Researcher: The target is a phage tail protein from Pseudomonas, possibly a single domain of it.

Target sequence: MSNPTPKSAGTFSLAIDNNNPVAFQLVVAFEEPNHIRITGEREEWGEQVKRMEFHLAKTITGGRYYLNSPEVKLVKAVSDWVNTKYQVKTLTLDINADHTTRHIVGQFQFTADEIDSQGSGIGITGKGDFNIEYS

Starting minibinder: SEEEIENESFKELIEVLIEIIEETIPEASPEVAEELEDFLDKIDEAKESGEPDLSALRKIYDAARFMAFNGLGNPKEAYAIYFRAIDLAEEAKQ

Structure prediction before any mutation:
Amino acid sequence: MSNPTPKSAGTFSLAIDNNNPVAFQLVVAFEEPNHIRITGEREEWGEQVKRMEFHLAKTITGGRYYLNSPEVKLVKAVSDWVNTKYQVKTLTLDINADHTTRHIVGQFQFTADEIDSQGSGIGITGKGDFNIEYS
Amino acid sequence: SEEEIENESFKELIEVLIEIIEETIPEASPEVAEELEDFLDKIDEAKESGEPDLSALRKIYDAARFMAFNGLGNPKEAYAIYFRAIDLAEEAKQ
Repeated sequence: MSNPTPKSAGTFSLAIDNNNPVAFQLVVAFEEPNHIRITGEREEWGEQVKRMEFHLAKTITGGRYYLNSPEVKLVKAVSDWVNTKYQVKTLTLDINADHTTRHIVGQFQFTADEIDSQGSGIGITGKGDFNIEYS
Repeated sequence: SEEEIENESFKELIEVLIEIIEETIPEASPEVAEELEDFLDKIDEAKESGEPDLSALRKIYDAARFMAFNGLGNPKEAYAIYFRAIDLAEEAKQ
């Protein structure tokens, strides 16, 4: 009767600035040749961040990581398609990883500046978490 | 060469996407089938160009995204196509 929501790798939520956290409807986690990809995406249009992407080292262990950590190979806050309207400036990422069970749990917070602000200096702060099983 | 590999990957991506869309249409509601037919038209345009430029890759992304969010076809294949289109587009921006 009802259409099931596409099942996902787990949970992934994000709160922008002081707004309520929103769970991403599409949560995907894959082990790829050079990293583990963890992605959350919203269906709704008009949101500031429609997709949040992390590429993590395949050997990442439990601990606290930052934007310049080699284990954090990519973090992006995407507004639409491949448009990265915001450039992530800071990141704190707390990881618990069990590669035997292929589980990664993370809590994160970041700041990002708008790339083309035309003098406005508009930025966002994001925080959230994910709890996924990668395949 | 890298160019040959990228072009083959792009052609393969289009072929897989067309296949899963065509397999889905007969089972879809009339409204969803119409959307999928519109996506096929756009994907055919991308196939004819043969170039994995941002415009062509966006068409693939849009169709795969629609299928992923609506649970159409094989979800694992839809996700793979979705991310491959993103990855190729990021490479094309450089």

All structures and effects on binding discussed here are computed, not measured.

Researcher: What does L57K do to the binder?

Modeller: It comes out far behind in the prediction. Binder Leu57, on helix 3, rests against target Trp81, and with lysine the complex cannot be placed reliably. A charged side chain is probably a poor partner for that aromatic ring.

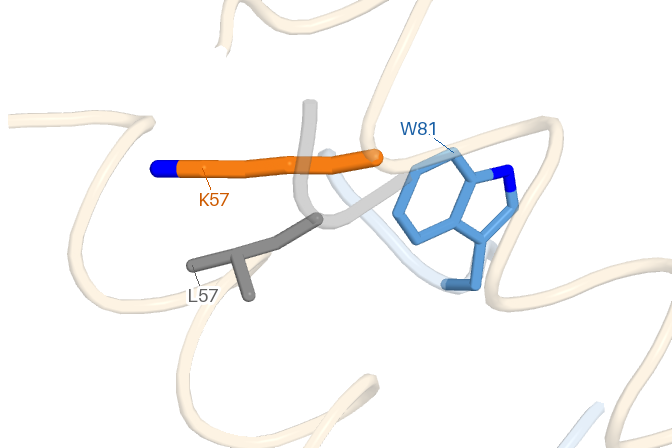
L57K beside target Trp81, with the old side chain gray, the new one orange and target residues blue. Here and below, any dashes link polar atoms that lie close in one sampled model; only those that persist from model to model count as bonds in the text.

Researcher: What about F69L together with A80K?

Modeller: The modelled interface improves, and both substitutions enter the parent sequence. On helix 3, binder Leu69 keeps the phenylalanine's contacts with target Leu26 and Glu43, trading Glu41 and Arg42 for Gln25. On helix 4, Lys80 reaches target Phe30, where alanine has no lasting contact. Binder Tyr82 also gains target Leu26. Either substitution could be responsible.

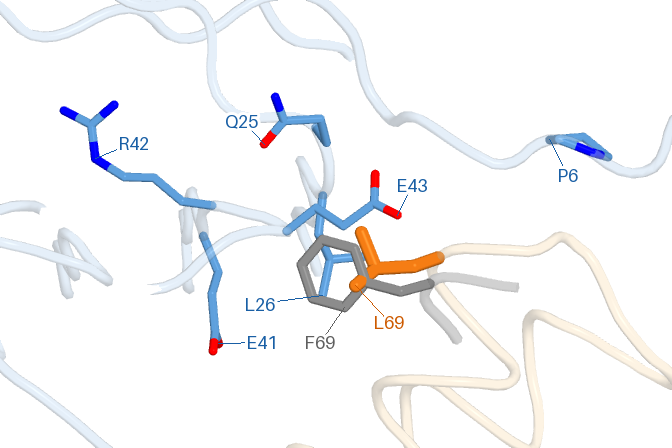
F69L with target Pro6, Gln25, Leu26, Glu41, Arg42 and Glu43.

Researcher: How does L57N with Y82K fare?

Modeller: It falls far behind, with no dependable predicted arrangement. The binder gives up both Leu57 against target Trp81 and Tyr82, which lies against target Leu26 and hydrogen-bonds to Glu41. Losing nonpolar surface may hurt at either site, but the effects cannot be separated.

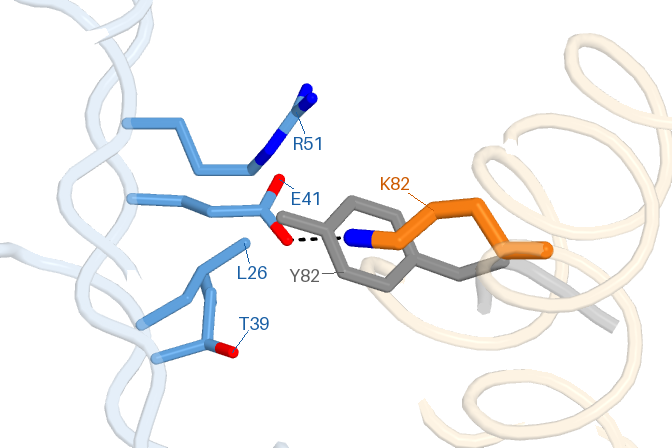
Y82K with target Leu26, Thr39, Glu41 and Arg51.

Researcher: And P75V with I86T, both on helix 4?

Modeller: The modelled interface deteriorates sharply. Binder residue 75 only grazes target Pro6 either way. Ile86 lies against target Arg51, whereas threonine touches and hydrogen-bonds to Trp81. Binder Glu90 gains a salt bridge to Arg51, but Arg65 and Leu69 lose contacts with target Glu41, Glu43 and Gln25. The new polar bonds may come with a poorer fit along helix 3.

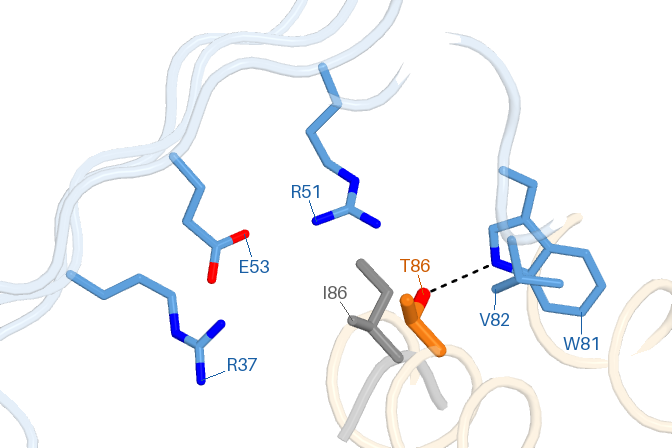
I86T with target Arg37, Arg51, Glu53, Trp81 and Val82.

Researcher: What happens with L69N?

Modeller: The prediction puts it well behind the parent sequence. Binder Leu69 sits against target Gln25, Leu26 and Glu43, while asparagine merely brushes Lys7, Leu26 and Glu43. Binder Arg65 also loses its hydrogen bond to the Glu43 backbone. Since phenylalanine and leucine both make close contact here, the site appears to prefer a hydrophobic group.

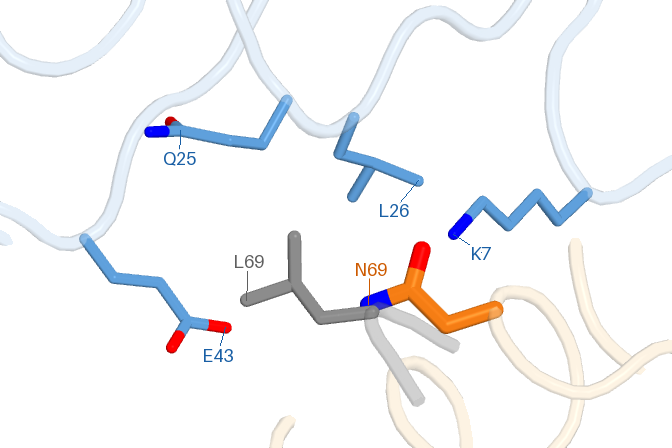
L69N with target Lys7, Gln25, Leu26 and Glu43.

Researcher: How about F83L?

Modeller: It comes out ahead in the prediction and joins the parent sequence. Binder Phe83, on helix 4, covers the target's strand residues Val28, Phe30, Arg37 and Thr39. Leucine keeps all but Thr39, and binder Lys76 gains a hydrogen bond to target Ser135. A smaller, still hydrophobic side chain may settle more comfortably onto the strands.

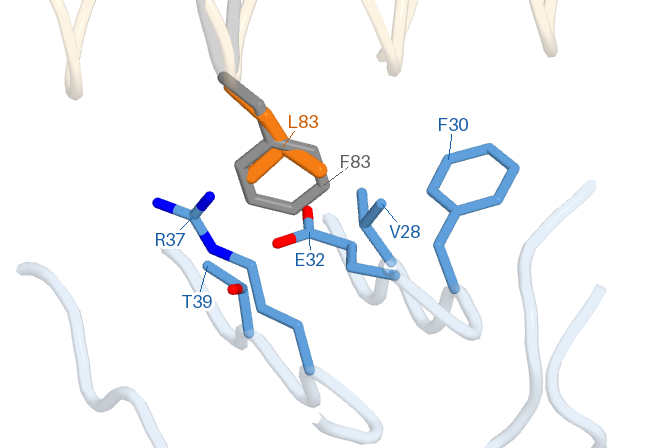
F83L with target Val28, Phe30, Glu32, Arg37 and Thr39.

Researcher: What does D87A do?

Modeller: It causes a large deterioration in the modelled interface. Binder Asp87, on helix 4, forms a salt bridge with target Arg37, while alanine holds no steady contact. The bond from binder Lys76 to target Ser135 goes too. The salt bridge seems to outweigh any repulsion between the aspartate and nearby target Glu32.

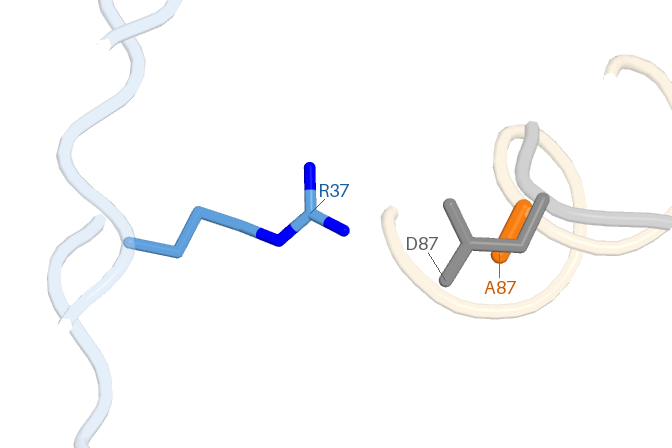
D87A beside target Arg37.

Researcher: And Y79A?

Modeller: The modelled interface improves, so the parent sequence takes it on. Binder Tyr79, on helix 4, hydrogen-bonds to the backbone of target Lys7 and touches Leu26, Val28 and Phe30. Alanine retains only Val28 and Phe30. The contacts alone do not explain the gain, though removing a bulky ring might let the helix sit better.

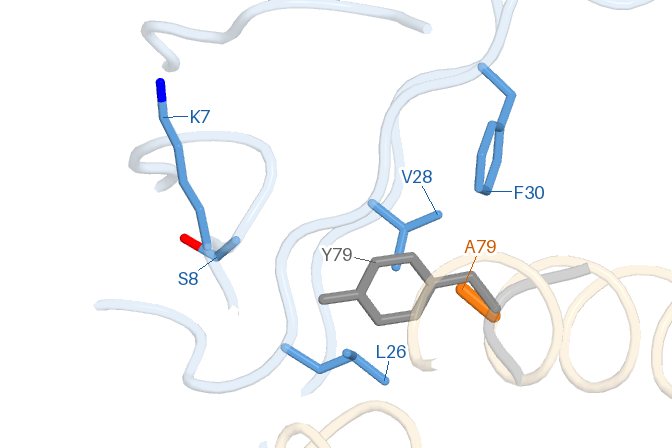
Y79A with target Lys7, Ser8, Leu26, Val28 and Phe30.

Researcher: What comes of R58K?

Modeller: The prediction is about level, and the parent sequence keeps arginine. Either side chain at this helix 3 position leans on target Trp81, and both offer a long carbon stem and a positive charge. Binder Ala68 picks up target Leu26 without evident benefit.

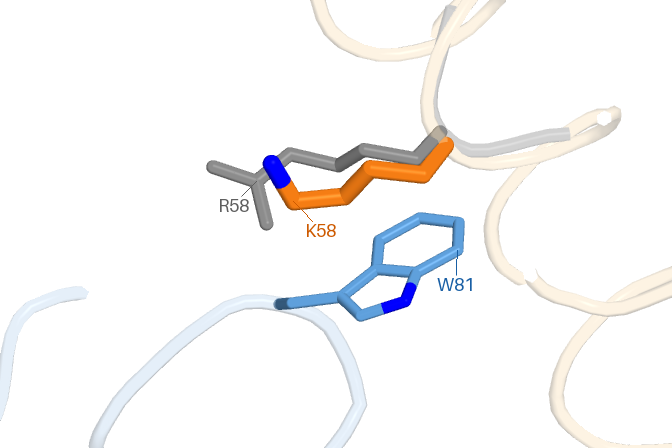
R58K beside target Trp81.

Researcher: What about the binder's E37K?

Modeller: The modelled interface is essentially unchanged, so it is not kept. This helix 2 position has no persistent target contact with either charge, which probably explains the indifference.

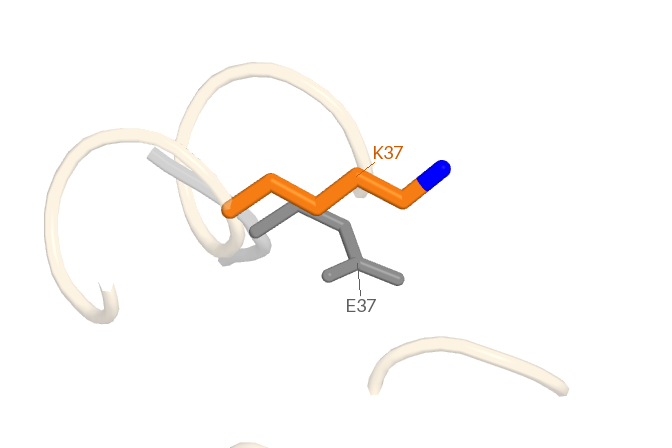
E37K, with no target residue close enough to draw.

Researcher: How does L83D fare?

Modeller: It comes out behind in the prediction. In the current parent sequence, Leu83 touches target Val28, Phe30, Arg37 and Thr39. Aspartate keeps only Arg37, forming a salt bridge, and sits near the like charge of target Glu32. That bridge apparently cannot replace hydrophobic cover on the strands.

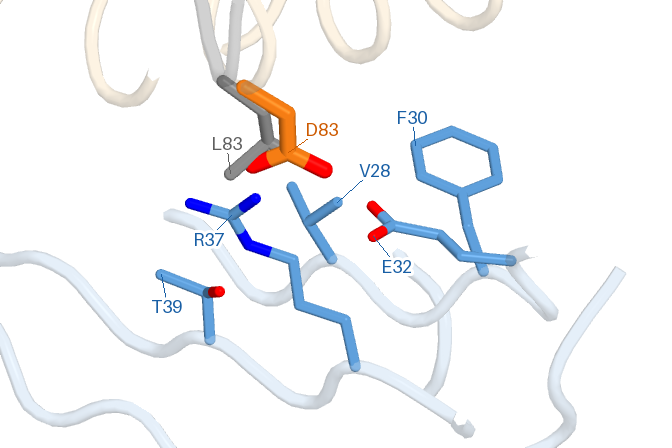
L83D with target Val28, Phe30, Glu32, Arg37 and Thr39.

Researcher: And the binder's K76M with A85R?

Modeller: Together these helix 4 substitutions land far behind in the prediction. Binder Lys76 now only skims target Phe30 and Ser135, and methionine nestles against Val28 and Phe30. Ala85 lightly touches target Trp81, while arginine finds no stable partner. Binder Lys93 loses its contact and backbone hydrogen bond with target Val82. The helix's far end may be displaced, though by which substitution is unclear.

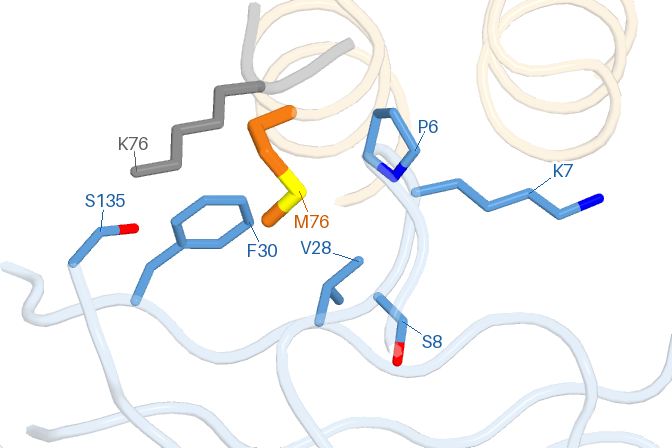
K76M with target Pro6, Lys7, Ser8, Val28, Phe30 and Ser135.

Researcher: What if R58K comes with A89G?

Modeller: The pair draws roughly level in the prediction and is not adopted. Binder Lys58 still meets target Trp81. On helix 4, glycine lacks the methyl group that Ala89 sets against target Trp81 and Val82, and scarcely reaches them. Binder Ala68 gains target Leu26 as Leu69 loses it, and Lys93 loosens against Val82. These shifts seem tolerated.

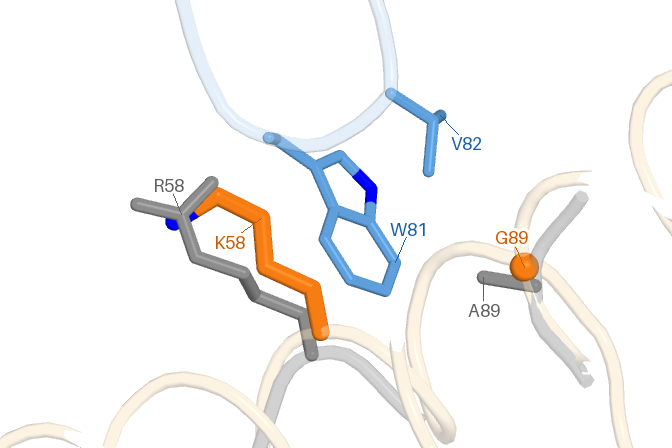
A89G and R58K with target Trp81 and Val82.

Researcher: What do L83V and I86V do together?

Modeller: The modelled interface deteriorates. Binder Val83 keeps target Phe30 and Arg37 but loses Val28 and Thr39, while Val86 preserves isoleucine's contact with target Arg51. Binder Ala79 also loses Val28, although Ala68 gains Leu26. Valine may be too short at 83, but the substitution at 86 could contribute.

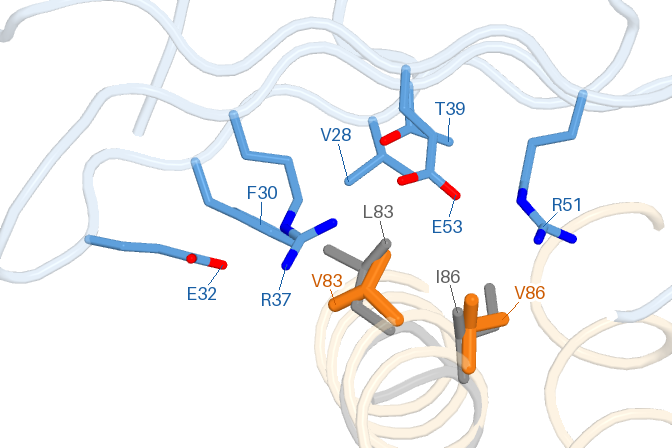
L83V and I86V with target Val28, Phe30, Glu32, Arg37, Thr39, Arg51 and Glu53.

Researcher: How about R84K?

Modeller: Little changes in the prediction, and arginine stays. Although binder position 84 is on helix 4, neither side chain engages the target steadily, and the charge is conserved.

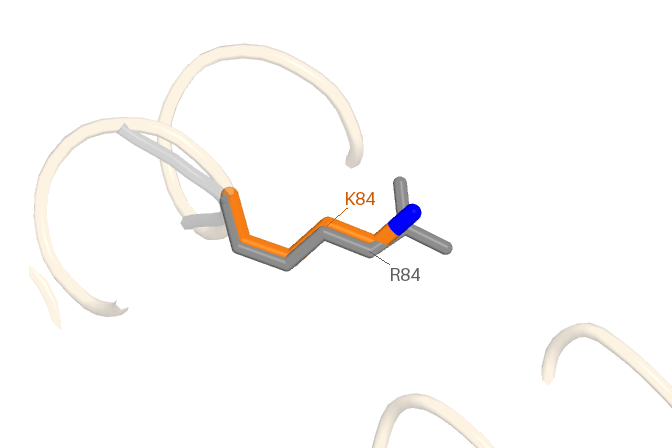
R84K, with no target residue near enough to show.

Researcher: And L17A with R58K?

Modeller: The modelled interface holds about steady, and neither is carried forward. Binder position 17, on helix 1, has no regular target contact before or after, and Lys58 again takes over arginine's contact with target Trp81.

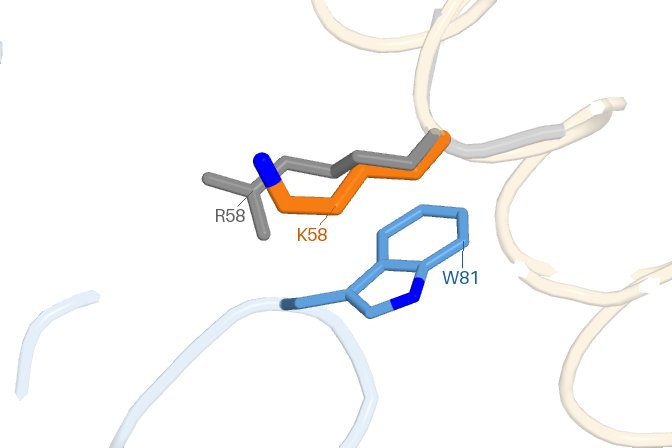
R58K next to target Trp81.

Researcher: What does I20N do?

Modeller: It comes out about even in the prediction, leaving the parent sequence as it is. Neither residue at this helix 1 position contacts the target consistently. That does not establish whether the binder's own fold would tolerate the polar side chain.

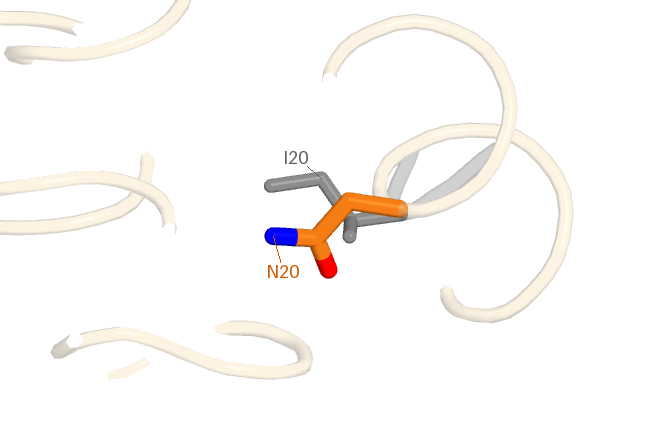
I20N, with no target residue within drawing range.

Researcher: Which design is best overall?

Modeller: The one carrying F69L, Y79A, A80K and F83L. It comes out far ahead of the starting design in the prediction, with a confidently modelled interface.

Final sequence: SEEEIENESFKELIEVLIEIIEETIPEASPEVAEELEDFLDKIDEAKESGEPDLSALRKIYDAARFMALNGLGNPKEAAKIYLRAIDLAEEAKQ

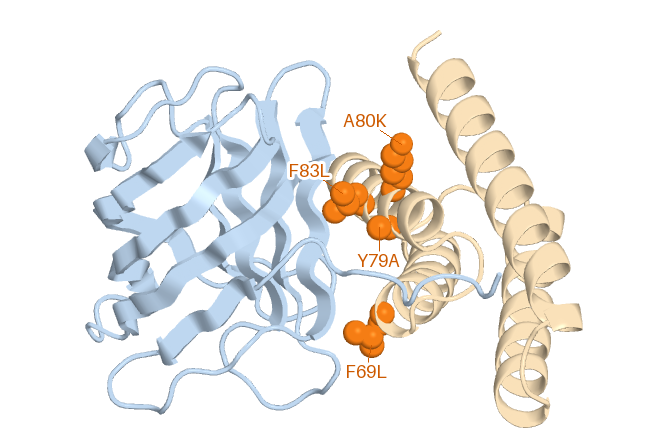
The final complex, with the target pale blue, the binder pale orange and side chains that differ from the start as orange spheres.

Researcher: What does this target want from a binder?

Modeller: The predictions favor hydrophobic contacts from helices 3 and 4, supported by well-placed charges. That means binder Leu57 against target Trp81, Leu69 against Leu26, and a small Ala79 with a medium-sized Leu83 over Val28 and Phe30. Binder Asp87 supplies an apparently important salt bridge to target Arg37.

The best design also sets binder Tyr61, Arg65 and Tyr82 around target Glu41, Lys80 on Phe30, Ile86 on Arg51, Glu90 by the target's Lys76 and Lys93 on Val82, though no round isolates their contributions. Binder position 58 accepts arginine or lysine, and the substitutions at 17, 20, 37 and 84 matter little.

The predictions argue against lysine at 57, asparagine at 69, aspartate at 83 and removing the acid at 87. They also caution against adding contacts for their own sake, since fit appears to matter more here than bulk.